# Nanobody substitutions against a PcfJ domain-containing protein

The target was a PcfJ domain-containing protein from Bacteroidales.

Target sequence: GLKGKFFGLEFTDGTIVVRVLDSVKAYYDEGNALHHCVGQCEYYLKPNTLVFSARIEDKRVETVELSLETFKVLQSRGLCNKNTKYHKRIMNLVHKNIALIRKRMAA

Starting nanobody, numbered sequentially along its chain: DVQLVESGGGVVQPGGSLRLSCVASGYTSSISRMGWYRQAPGKEREKVAHIYTNGYTDYADSAKGRFTISRDESKNTVYLQMNSLRPEDTAAYYCRARATYYDSEYWGQGTLVTVSS

Structure prediction before any mutation:
């Protein structure tokens, strides 16, 4: 829907891969896997945020919510809403790629 | 739908160079990752290189130092510059695109590279 221009966003630092959630199913799968509510709470309907899945070797580590108004990360949470040891590294990876996100916003 | 068309293959002597191109068309905005794979006769298809949306690249060990993947977003094109080619690089080379939309993937039809004296 509203966030189709952000489809295809996928950033890596060689170990952590952060990729945009691109469908309602993706939100539910993410929430079910990490035991938080991004699907059930209908985050896909929030017009001013963008949500990513952070993974290592294709295993989910944290879910990242970014404000499209401020371009700041609102939260990044792992299993049961807890930060993982990769939390700072995930935050840094998203931060380093804000310009790419802003470019997609402007398109 | 995404369509991928490879070009640039051919016959080259050992030590030579080739540049492969892959032009993507269709719904390309959802592409998150592009790469090159190859398949030699009688062998399994193997990764050669990937390029991610943020420009990060990774390479199979066999390609490191000799091959370079790059992307020209204005032309929806990804390249593989292959230098110092060896007979074991002989294979069909395939472009692959992975999209975030429904986690889909697309393959080109391949371009043949033959390294022989």
């Amino acid at each position: 829907g509203l966030k189709g221009k952000f489809f295809g966003l996928e950033f890596t630092d060689g170990t952590i891969v952060v990729r945009v959630l691109d469908s309602v199913k993706a939100y539910y799968d993410e929430g079910n896997a990490l035991h938080h509510c991004v699907g059930q709470c209908e985050y896909y309907l929030k017009p001013n945020t963008l949500v990513f899945s952070a993974r290592i070797e294709d295993k989910r580590v944290e879910t990242v919510e970014l404000s499209l108004e401020t371009f700041k990360v609102l939260q990044s949470r792992g299993l049961c809403n807890k930060n993982t040891k990769y939390h700072k590294r995930i935050m840094n990876l998203v931060h380093k790629n804000i310009a790419l996100i802003r470019k997609r916003m402007a398109a | 739908d995404v369509q991928l068309v490879e070009s640039g293959g051919g016959v080259v002597q050992p030590g030579g160079s080739l540049r492969l191109s892959c032009v993507a068309s269709g719904y390309t905005s959802s592409i998150s990752r592009m790469g090159w794979y190859r398949q030699a006769p009688g062998k399994e298809r193997e990764k050669v290189a990937h390029i991610y949306t943020n420009g990060y690249t990774d390479y199979a060990d066999s390609a490191k130092g000799r091959f370079t993947i790059s992307r020209d977003e204005s032309k929806n094109t990804v390249y593989l510059q292959m230098n110092s080619l060896r007979p074991e690089d002989t294979a069909a080379y395939y472009c692959r695109a992975r999209a975030t939309y429904y986690d889909s993937e697309y393959w080109g039809q391949g371009t043949l590279v033959t390294v022989s004296s």

All structures and binding effects here were computed rather than measured, and may be mistaken.

## 1. Positions 30 and 100

The first step put glycine in place of the nanobody's Ser30 (CDR1) and histidine in place of Thr100 (CDR3). Ser30 had grazed target Phe7 and Gly8. Thr100 had hydrogen-bonded to the target's Gly8 backbone and lain against Arg19 and Val20.

The modelled interaction got stronger, making this the incumbent, the best design so far. Gly30 remained peripheral and His100 only brushed target Asp22, but binder Asn54 gained target Asn97 and binder Tyr101 engaged target Arg19. The benefit may have been indirect.

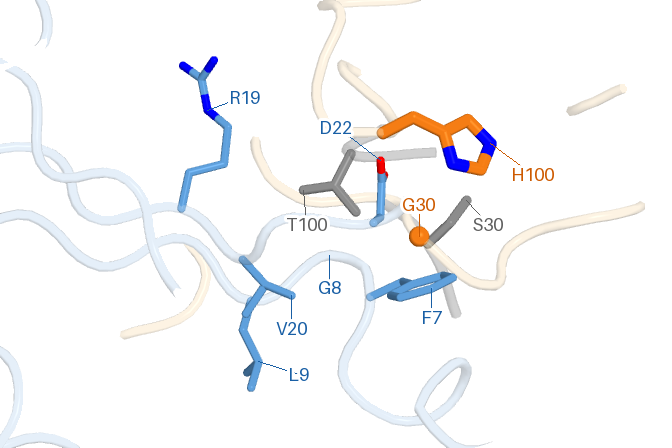
Histidine in place of Thr100 and glycine in place of Ser30, with old side chains gray, new ones orange, and target residues including Gly8, Arg19 and Asp22 blue. Only one of the repeated predictions is pictured each time, with dashes for its possible hydrogen bonds; the text counts only contacts that most of the models share.

## 2. Positions 56 and 102

Lysine went in place of Tyr56 (CDR2), and isoleucine in place of Tyr102 (CDR3). Tyr56 had covered target Thr12, Asp13 and Gly14, while Tyr102 had rested on target Lys25 and Ala26, hydrogen-bonding to Asp29 and the Ala26 backbone.

This variant was expected to be a much weaker binder and had no reliable pose. Losing either broad aromatic surface could have been responsible.

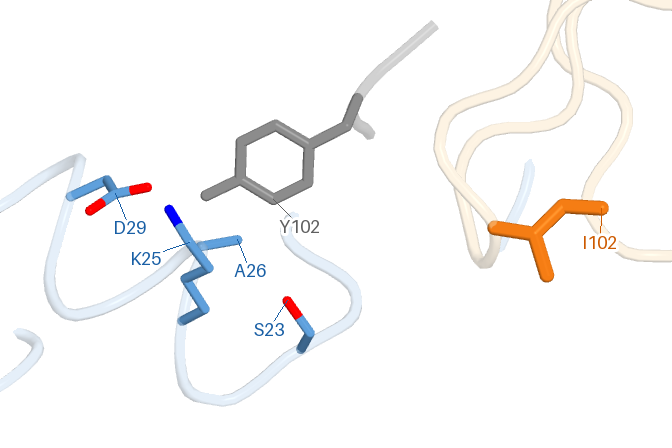
Isoleucine in place of Tyr102, overlaid on the earlier pose near target Lys25, Ala26 and Asp29.

## 3. Positions 30 and 56

This step tried asparagine in place of Gly30, which skimmed target Phe7 and Gly8, and threonine in place of Tyr56, which lay across target Thr12 to Gly14.

The modelled interaction got far weaker, leaving the binding mode uncertain. Both replacements of Tyr56 had now accompanied large losses, suggesting that its flat ring suited this stretch, although neither was tested alone.

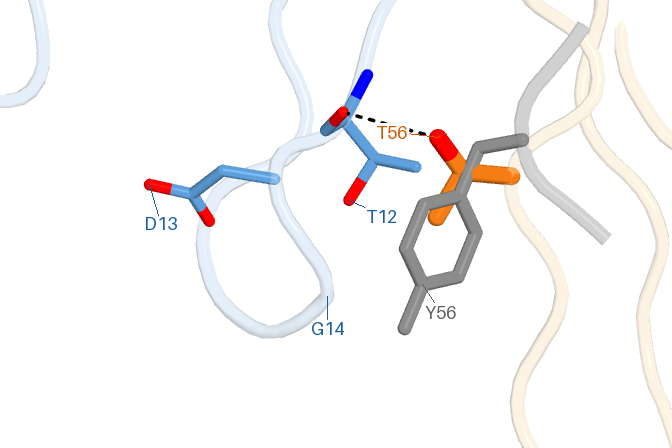
Threonine in place of Tyr56, beside target Thr12, Asp13 and Gly14.

## 4. Positions 54 and 102

Valine in place of Asn54 (CDR2) was paired with serine in place of Tyr102. Asn54 had touched target Phe11 and Asn97 and hydrogen-bonded to the Thr12 backbone. Tyr102 had met target Lys25, Ala26 and Asp29.

A much weaker binder was expected, and no dependable pose emerged. Valine's side chain cannot hydrogen-bond and serine lacks tyrosine's reach, so either could have mattered.

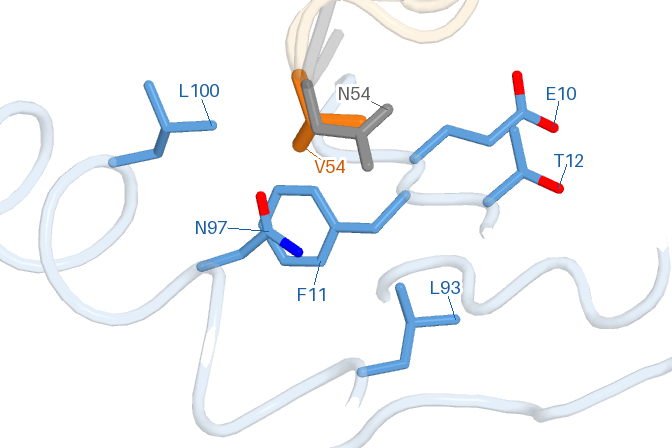
Valine in place of Asn54, overlaid on the earlier pose near target Phe11, Thr12 and Asn97.

## 5. Position 101

The sole substitution was arginine in place of Tyr101 (CDR3). The tyrosine had nestled among target Arg19, Leu21, Ala26, Ser53 and Arg55, hydrogen-bonding to target Glu30, Arg55 and Arg60 and, through its backbone, to Arg19 and Asp22.

The modelled interaction became far weaker, with no trustworthy placement. Arginine probably could not reproduce the phenol's packing and hydrogen bonds, and nearby target arginines may have repelled it.

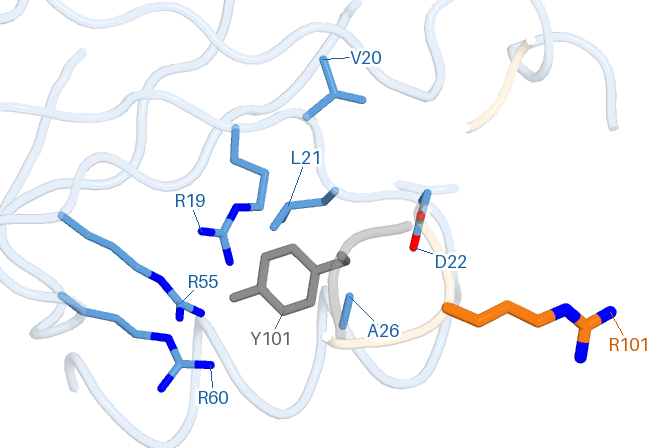
Arginine in place of Tyr101, overlaid on the earlier pose near target Arg19, Arg55 and Arg60.

## 6. Positions 52 and 53

CDR2 received arginine in place of Tyr52 and lysine in place of Thr53. Tyr52 had leaned on target Glu10 and Thr12. Thr53 had touched target Leu9, hydrogen-bonded to the Gly8 and Glu10 backbones, and paired its own backbone with Glu10.

The result was expected to be a far weaker binder and could not be placed with confidence. Long cationic side chains may have disrupted this close fit, despite the acidic target residue nearby.

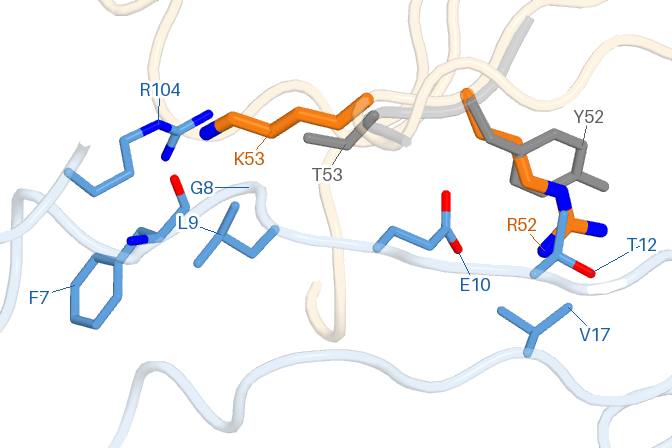
Arginine in place of Tyr52 and lysine in place of Thr53, overlaid on the earlier pose near target Gly8, Glu10 and Thr12.

## 7. Positions 53 and 99

Next came asparagine in place of Thr53, which bonded along target Gly8 to Glu10, and serine in place of Ala99 (CDR3), which had no consistent target contact.

The modelled interaction got weaker. With the pose unresolved, no contacts could explain the loss or assign it to one substitution.

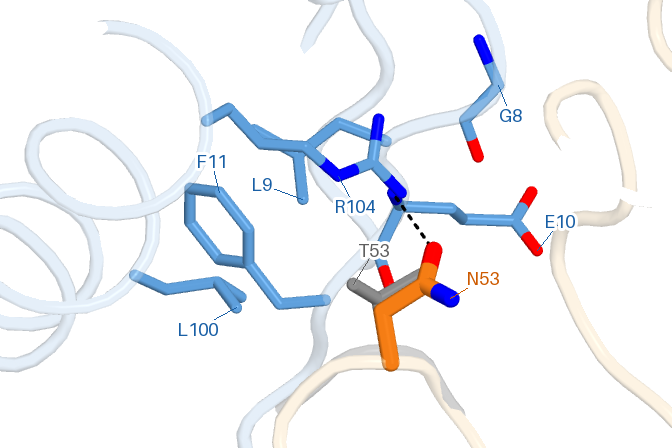
Asparagine in place of Thr53, near target Gly8, Leu9 and Glu10.

## 8. Positions 32 and 101

Asparagine in place of Ser32 (CDR1) accompanied phenylalanine in place of Tyr101. Ser32 had touched target Gly8 and hydrogen-bonded to Glu10. Tyr101 still had its polar network with target Glu30, Arg55 and Arg60.

This design was expected to be a much weaker binder, and its pose was unreliable. Removing the tyrosine's hydroxyl or crowding the serine's position could each account for that.

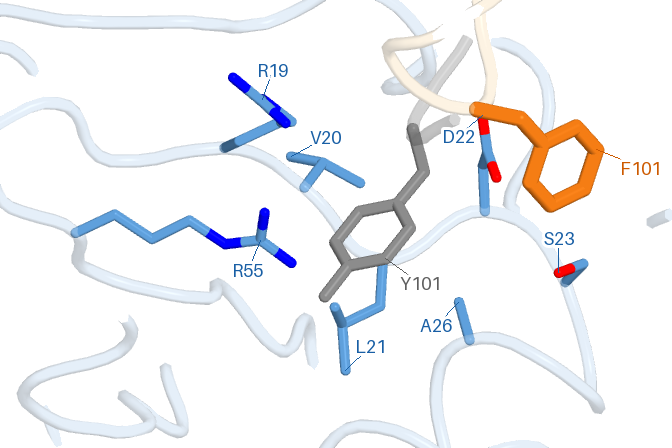
Phenylalanine in place of Tyr101, overlaid on the earlier pose near target Arg19, Leu21 and Arg55.

## 9. Positions 30 and 99

This step combined isoleucine in place of Gly30, at the fringe of target Phe7 and Gly8, with serine in place of Ala99, which made no lasting contact.

The modelled interaction got stronger, and both substitutions entered the incumbent. Neither added a contact itself. However, binder Ser29 now touched target Lys5 and used its backbone to bond with target Gly8 and Arg104. Binder Arg33 and Arg98 no longer sat close to the like-charged target Arg19, though binder Tyr101 lost its backbone bond there. The loops had probably settled differently.

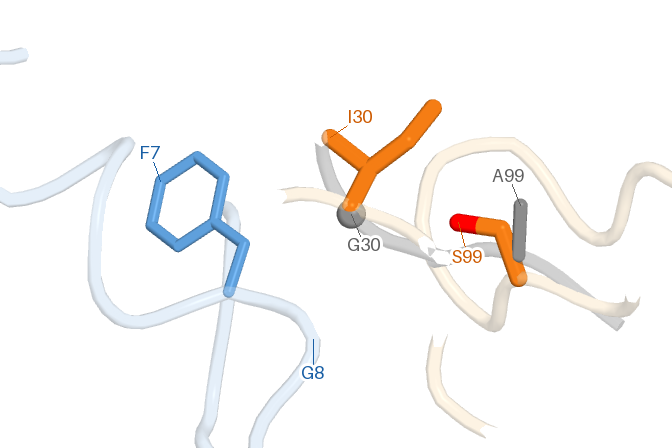
Isoleucine in place of Gly30 and serine in place of Ala99, with target Phe7 and Gly8.

## 10. Positions 98 and 101

CDR3 took tyrosine in place of Arg98 and arginine in place of Tyr101. Arg98 had no stable target partner. Tyr101 by now occupied a different spot, against target Phe7 and Asp22, with a backbone bond to the latter.

The variant was expected to be a weaker binder. Tyr98 stayed clear of the target and Arg101 kept the same neighbours, but binder Ser29 lost its recent contacts and binder Arg33 again approached target Arg19. These indirect changes may explain the decline.

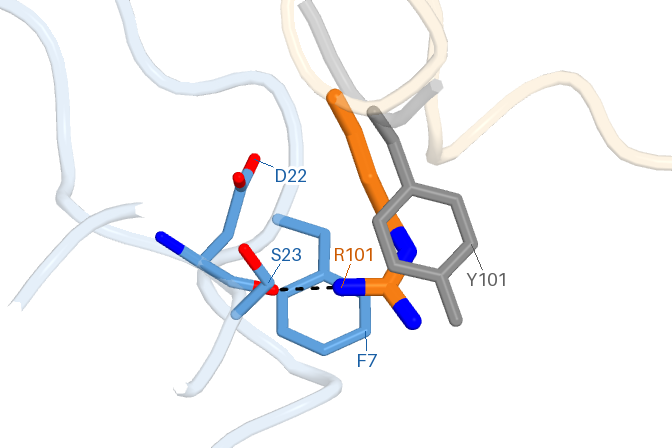
Arginine in place of Tyr101, near target Phe7 and Asp22.

## 11. Positions 52 and 53

Arginine in place of Tyr52 was tried with isoleucine in place of Thr53. The old pair had packed along target Leu9, Glu10 and Thr12, with Thr53 bonding to the Gly8 and Glu10 backbones.

The modelled interaction got much weaker, and no convincing pose remained. Isoleucine lacks threonine's hydroxyl, but Arg52, shared with step 6, was equally suspect.

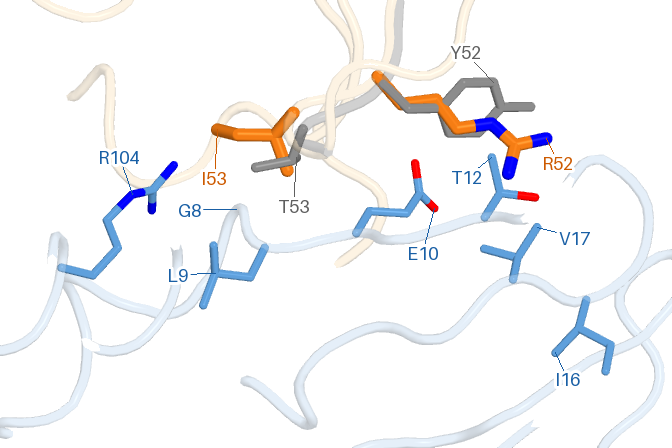
Arginine in place of Tyr52 and isoleucine in place of Thr53, overlaid on the earlier pose near target Leu9, Glu10 and Thr12.

## 12. Positions 53 and 104

Asparagine went in place of Thr53, still bonded to the target's Gly8 and Glu10 backbones, and threonine in place of Ser104 (CDR3), which had no regular target contact.

Expected to be a stronger binder, this became the incumbent. Asn53 touched target Leu9 and bonded to the Glu10 backbone, while Thr104 made no steady contact. Binder Ser32 traded packing on target Gly8 for a hydrogen bond to its backbone, and binder Ser29 lost target Lys5 and Gly8. The contrast with step 7 suggested that Asn53's effect depended on the surrounding sequence.

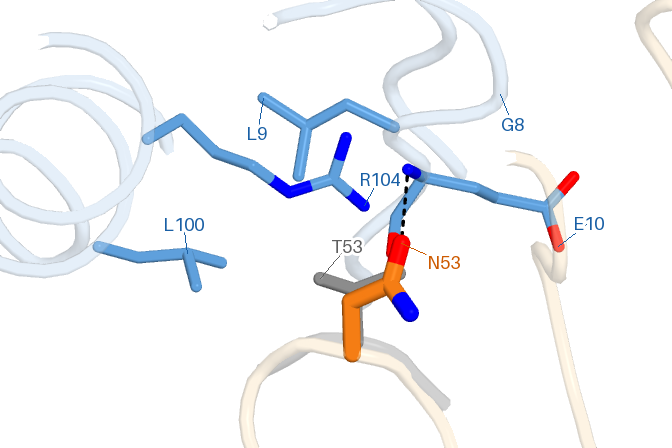
Asparagine in place of Thr53, beside target Gly8, Leu9 and Glu10.

## 13. Positions 53 and 100

Threonine in place of Asn53 came with isoleucine in place of His100. Asn53 had met target Leu9 and Glu10, and His100 had come to hydrogen-bond with target Glu10 and rest on Arg19.

The modelled interaction got far weaker, without a credible pose. Isoleucine could not supply histidine's side-chain hydrogen bond, but the reversal at position 53 might have been enough.

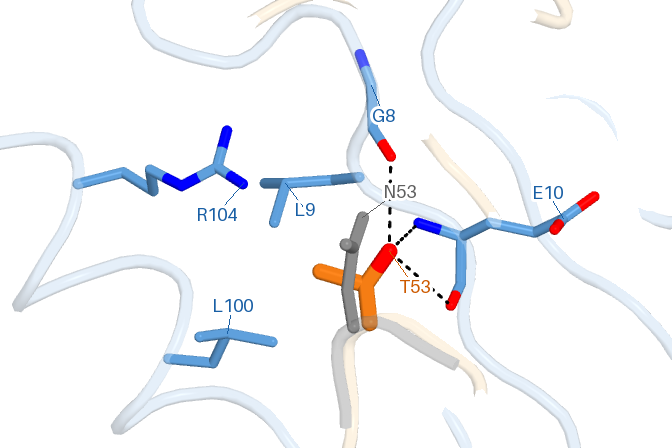
Threonine in place of Asn53, near target Leu9, Glu10 and Leu100.

## 14. Positions 32 and 52

This step placed arginine in place of Ser32 and proline in place of Tyr52. Ser32 had bonded to the target's Gly8 backbone and touched Glu10, while Tyr52 had covered target Glu10 and Thr12.

A far weaker binder was expected, with its position left in doubt. Arginine may have been too bulky, and proline both removed the aromatic surface and constrained the backbone.

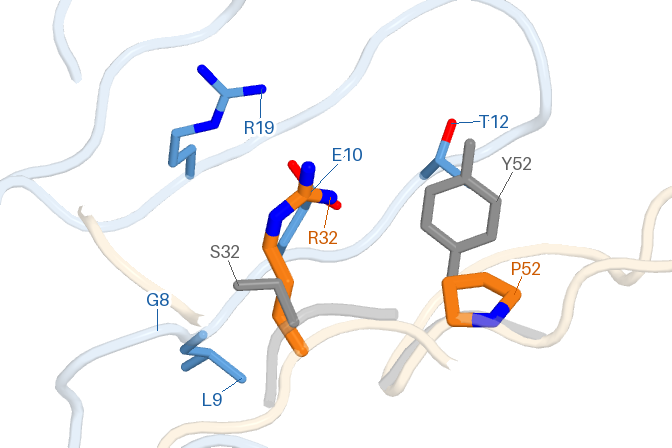
Arginine in place of Ser32 and proline in place of Tyr52, overlaid on the earlier pose near target Gly8, Glu10 and Thr12.

## 15. Position 98

Tyrosine in place of Arg98, which lacked any persistent target contact, was tested alone.

The modelled interaction got stronger, and the substitution was kept. Tyr98 also stayed off the target, but binder Ile30, Asn53 and His100 gained packing against target Phe7, Glu10 and Val20, respectively. It plausibly helped by shaping the loops. This pointed to Arg101 as the liability in step 10, although the background differed.

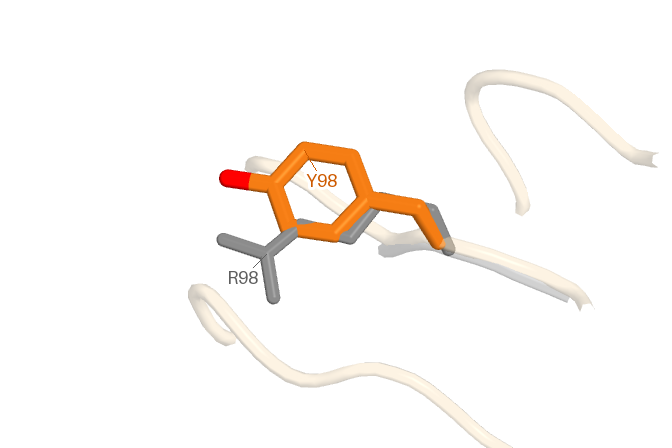
Tyrosine in place of Arg98, with no target residue near enough to show.

## 16. Position 53

The only change was threonine in place of Asn53. The asparagine had packed against target Leu9 and Glu10, bonding to the Glu10 backbone through both side chain and main chain.

The design was expected to be a much weaker binder. Thr53 kept both bonds but packed on target Leu100 instead, and binder Ile30 lost target Phe7. In this background, asparagine's shape apparently seated the loops better.

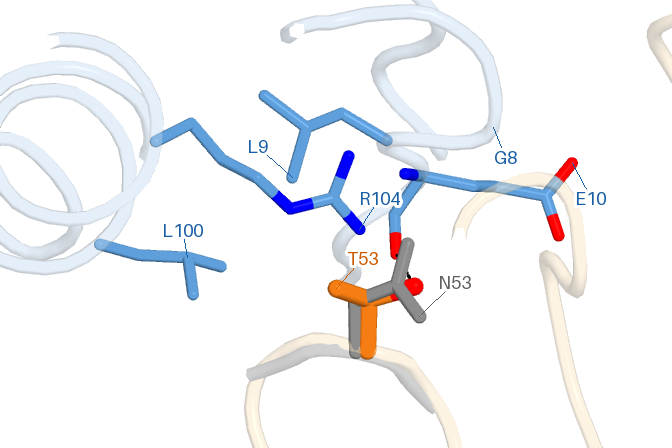
Threonine in place of Asn53, among target Leu9, Glu10 and Leu100.

## 17. Positions 32 and 101

Leucine in place of Ser32 was combined with arginine in place of Tyr101. Ser32 had engaged target Gly8 and Glu10, and Tyr101 had lain against target Phe7 and Asp22.

The modelled interaction got far weaker. Arg101 formed a salt bridge with target Asp22, and binder Ile31 picked up target Phe7 to Leu9, but Leu32 made no steady contact. Binder Ser29, Asn53 and His100 lost hydrogen bonds to target Arg104, Glu10 and Leu9, respectively. The salt bridge seemingly could not offset that rearrangement.

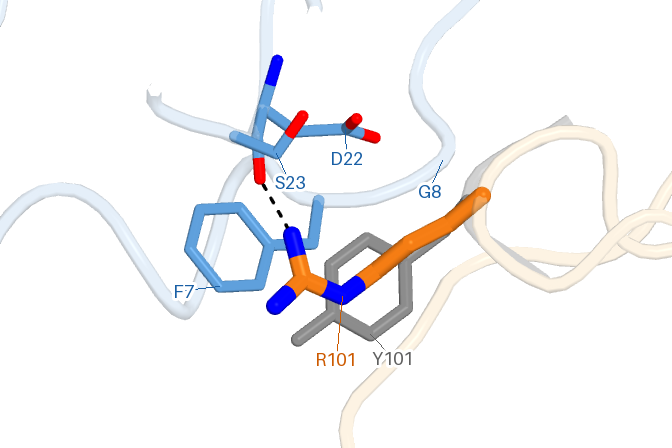
Arginine in place of Tyr101, near target Phe7 and Asp22.

## The resulting design and the target's preferences

The best design came from step 15 and carried Ile30, Asn53, Tyr98, Ser99, His100 and Thr104. It was expected to be a far stronger binder than the starting nanobody, with moderate confidence in its predicted interface.

Final sequence: DVQLVESGGGVVQPGGSLRLSCVASGYTSIISRMGWYRQAPGKEREKVAHIYNNGYTDYADSAKGRFTISRDESKNTVYLQMNSLRPEDTAAYYCRAYSHYYDTEYWGQGTLVTVSS

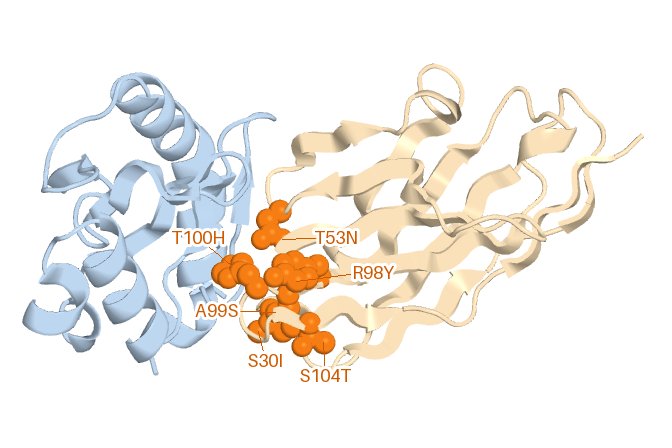
The final complex, with the target pale blue, the binder pale orange and side chains that differ from the start as orange spheres.

The predictions favored a close fit along the target's Phe7 to Gly14 stretch, whose exposed backbone suited compact polar side chains. Binder Ser32, Asn53 and Asn54 bonded to the backbone at target Gly8, Glu10 and Thr12, respectively. Binder Tyr52 and Tyr56 supplied aromatic cover, and Ile30 offered a hydrophobic surface to target Phe7. Salt bridges joined binder Arg33 to target Glu10 and binder framework Glu73 to target Lys103.

In CDR3, the predictions favored histidine at 100, which bonded to target Gly8, Leu9 and Asp22 and packed against Arg19 and Val20. They also favored tyrosine at 101, against target Phe7 and Asp22, and at 98, away from direct contact.

They argued against arginine at binder position 101 and, once the other substitutions were present, threonine at 53. Enlarging Ser32 or replacing Tyr52, Asn54, Tyr56 or Tyr102 also looked risky, though those changes were only tested in pairs. Overall, the predictions favored preserving hydrogen bonds to the target's backbone and aromatic packing over adding positive charge near its acidic residues.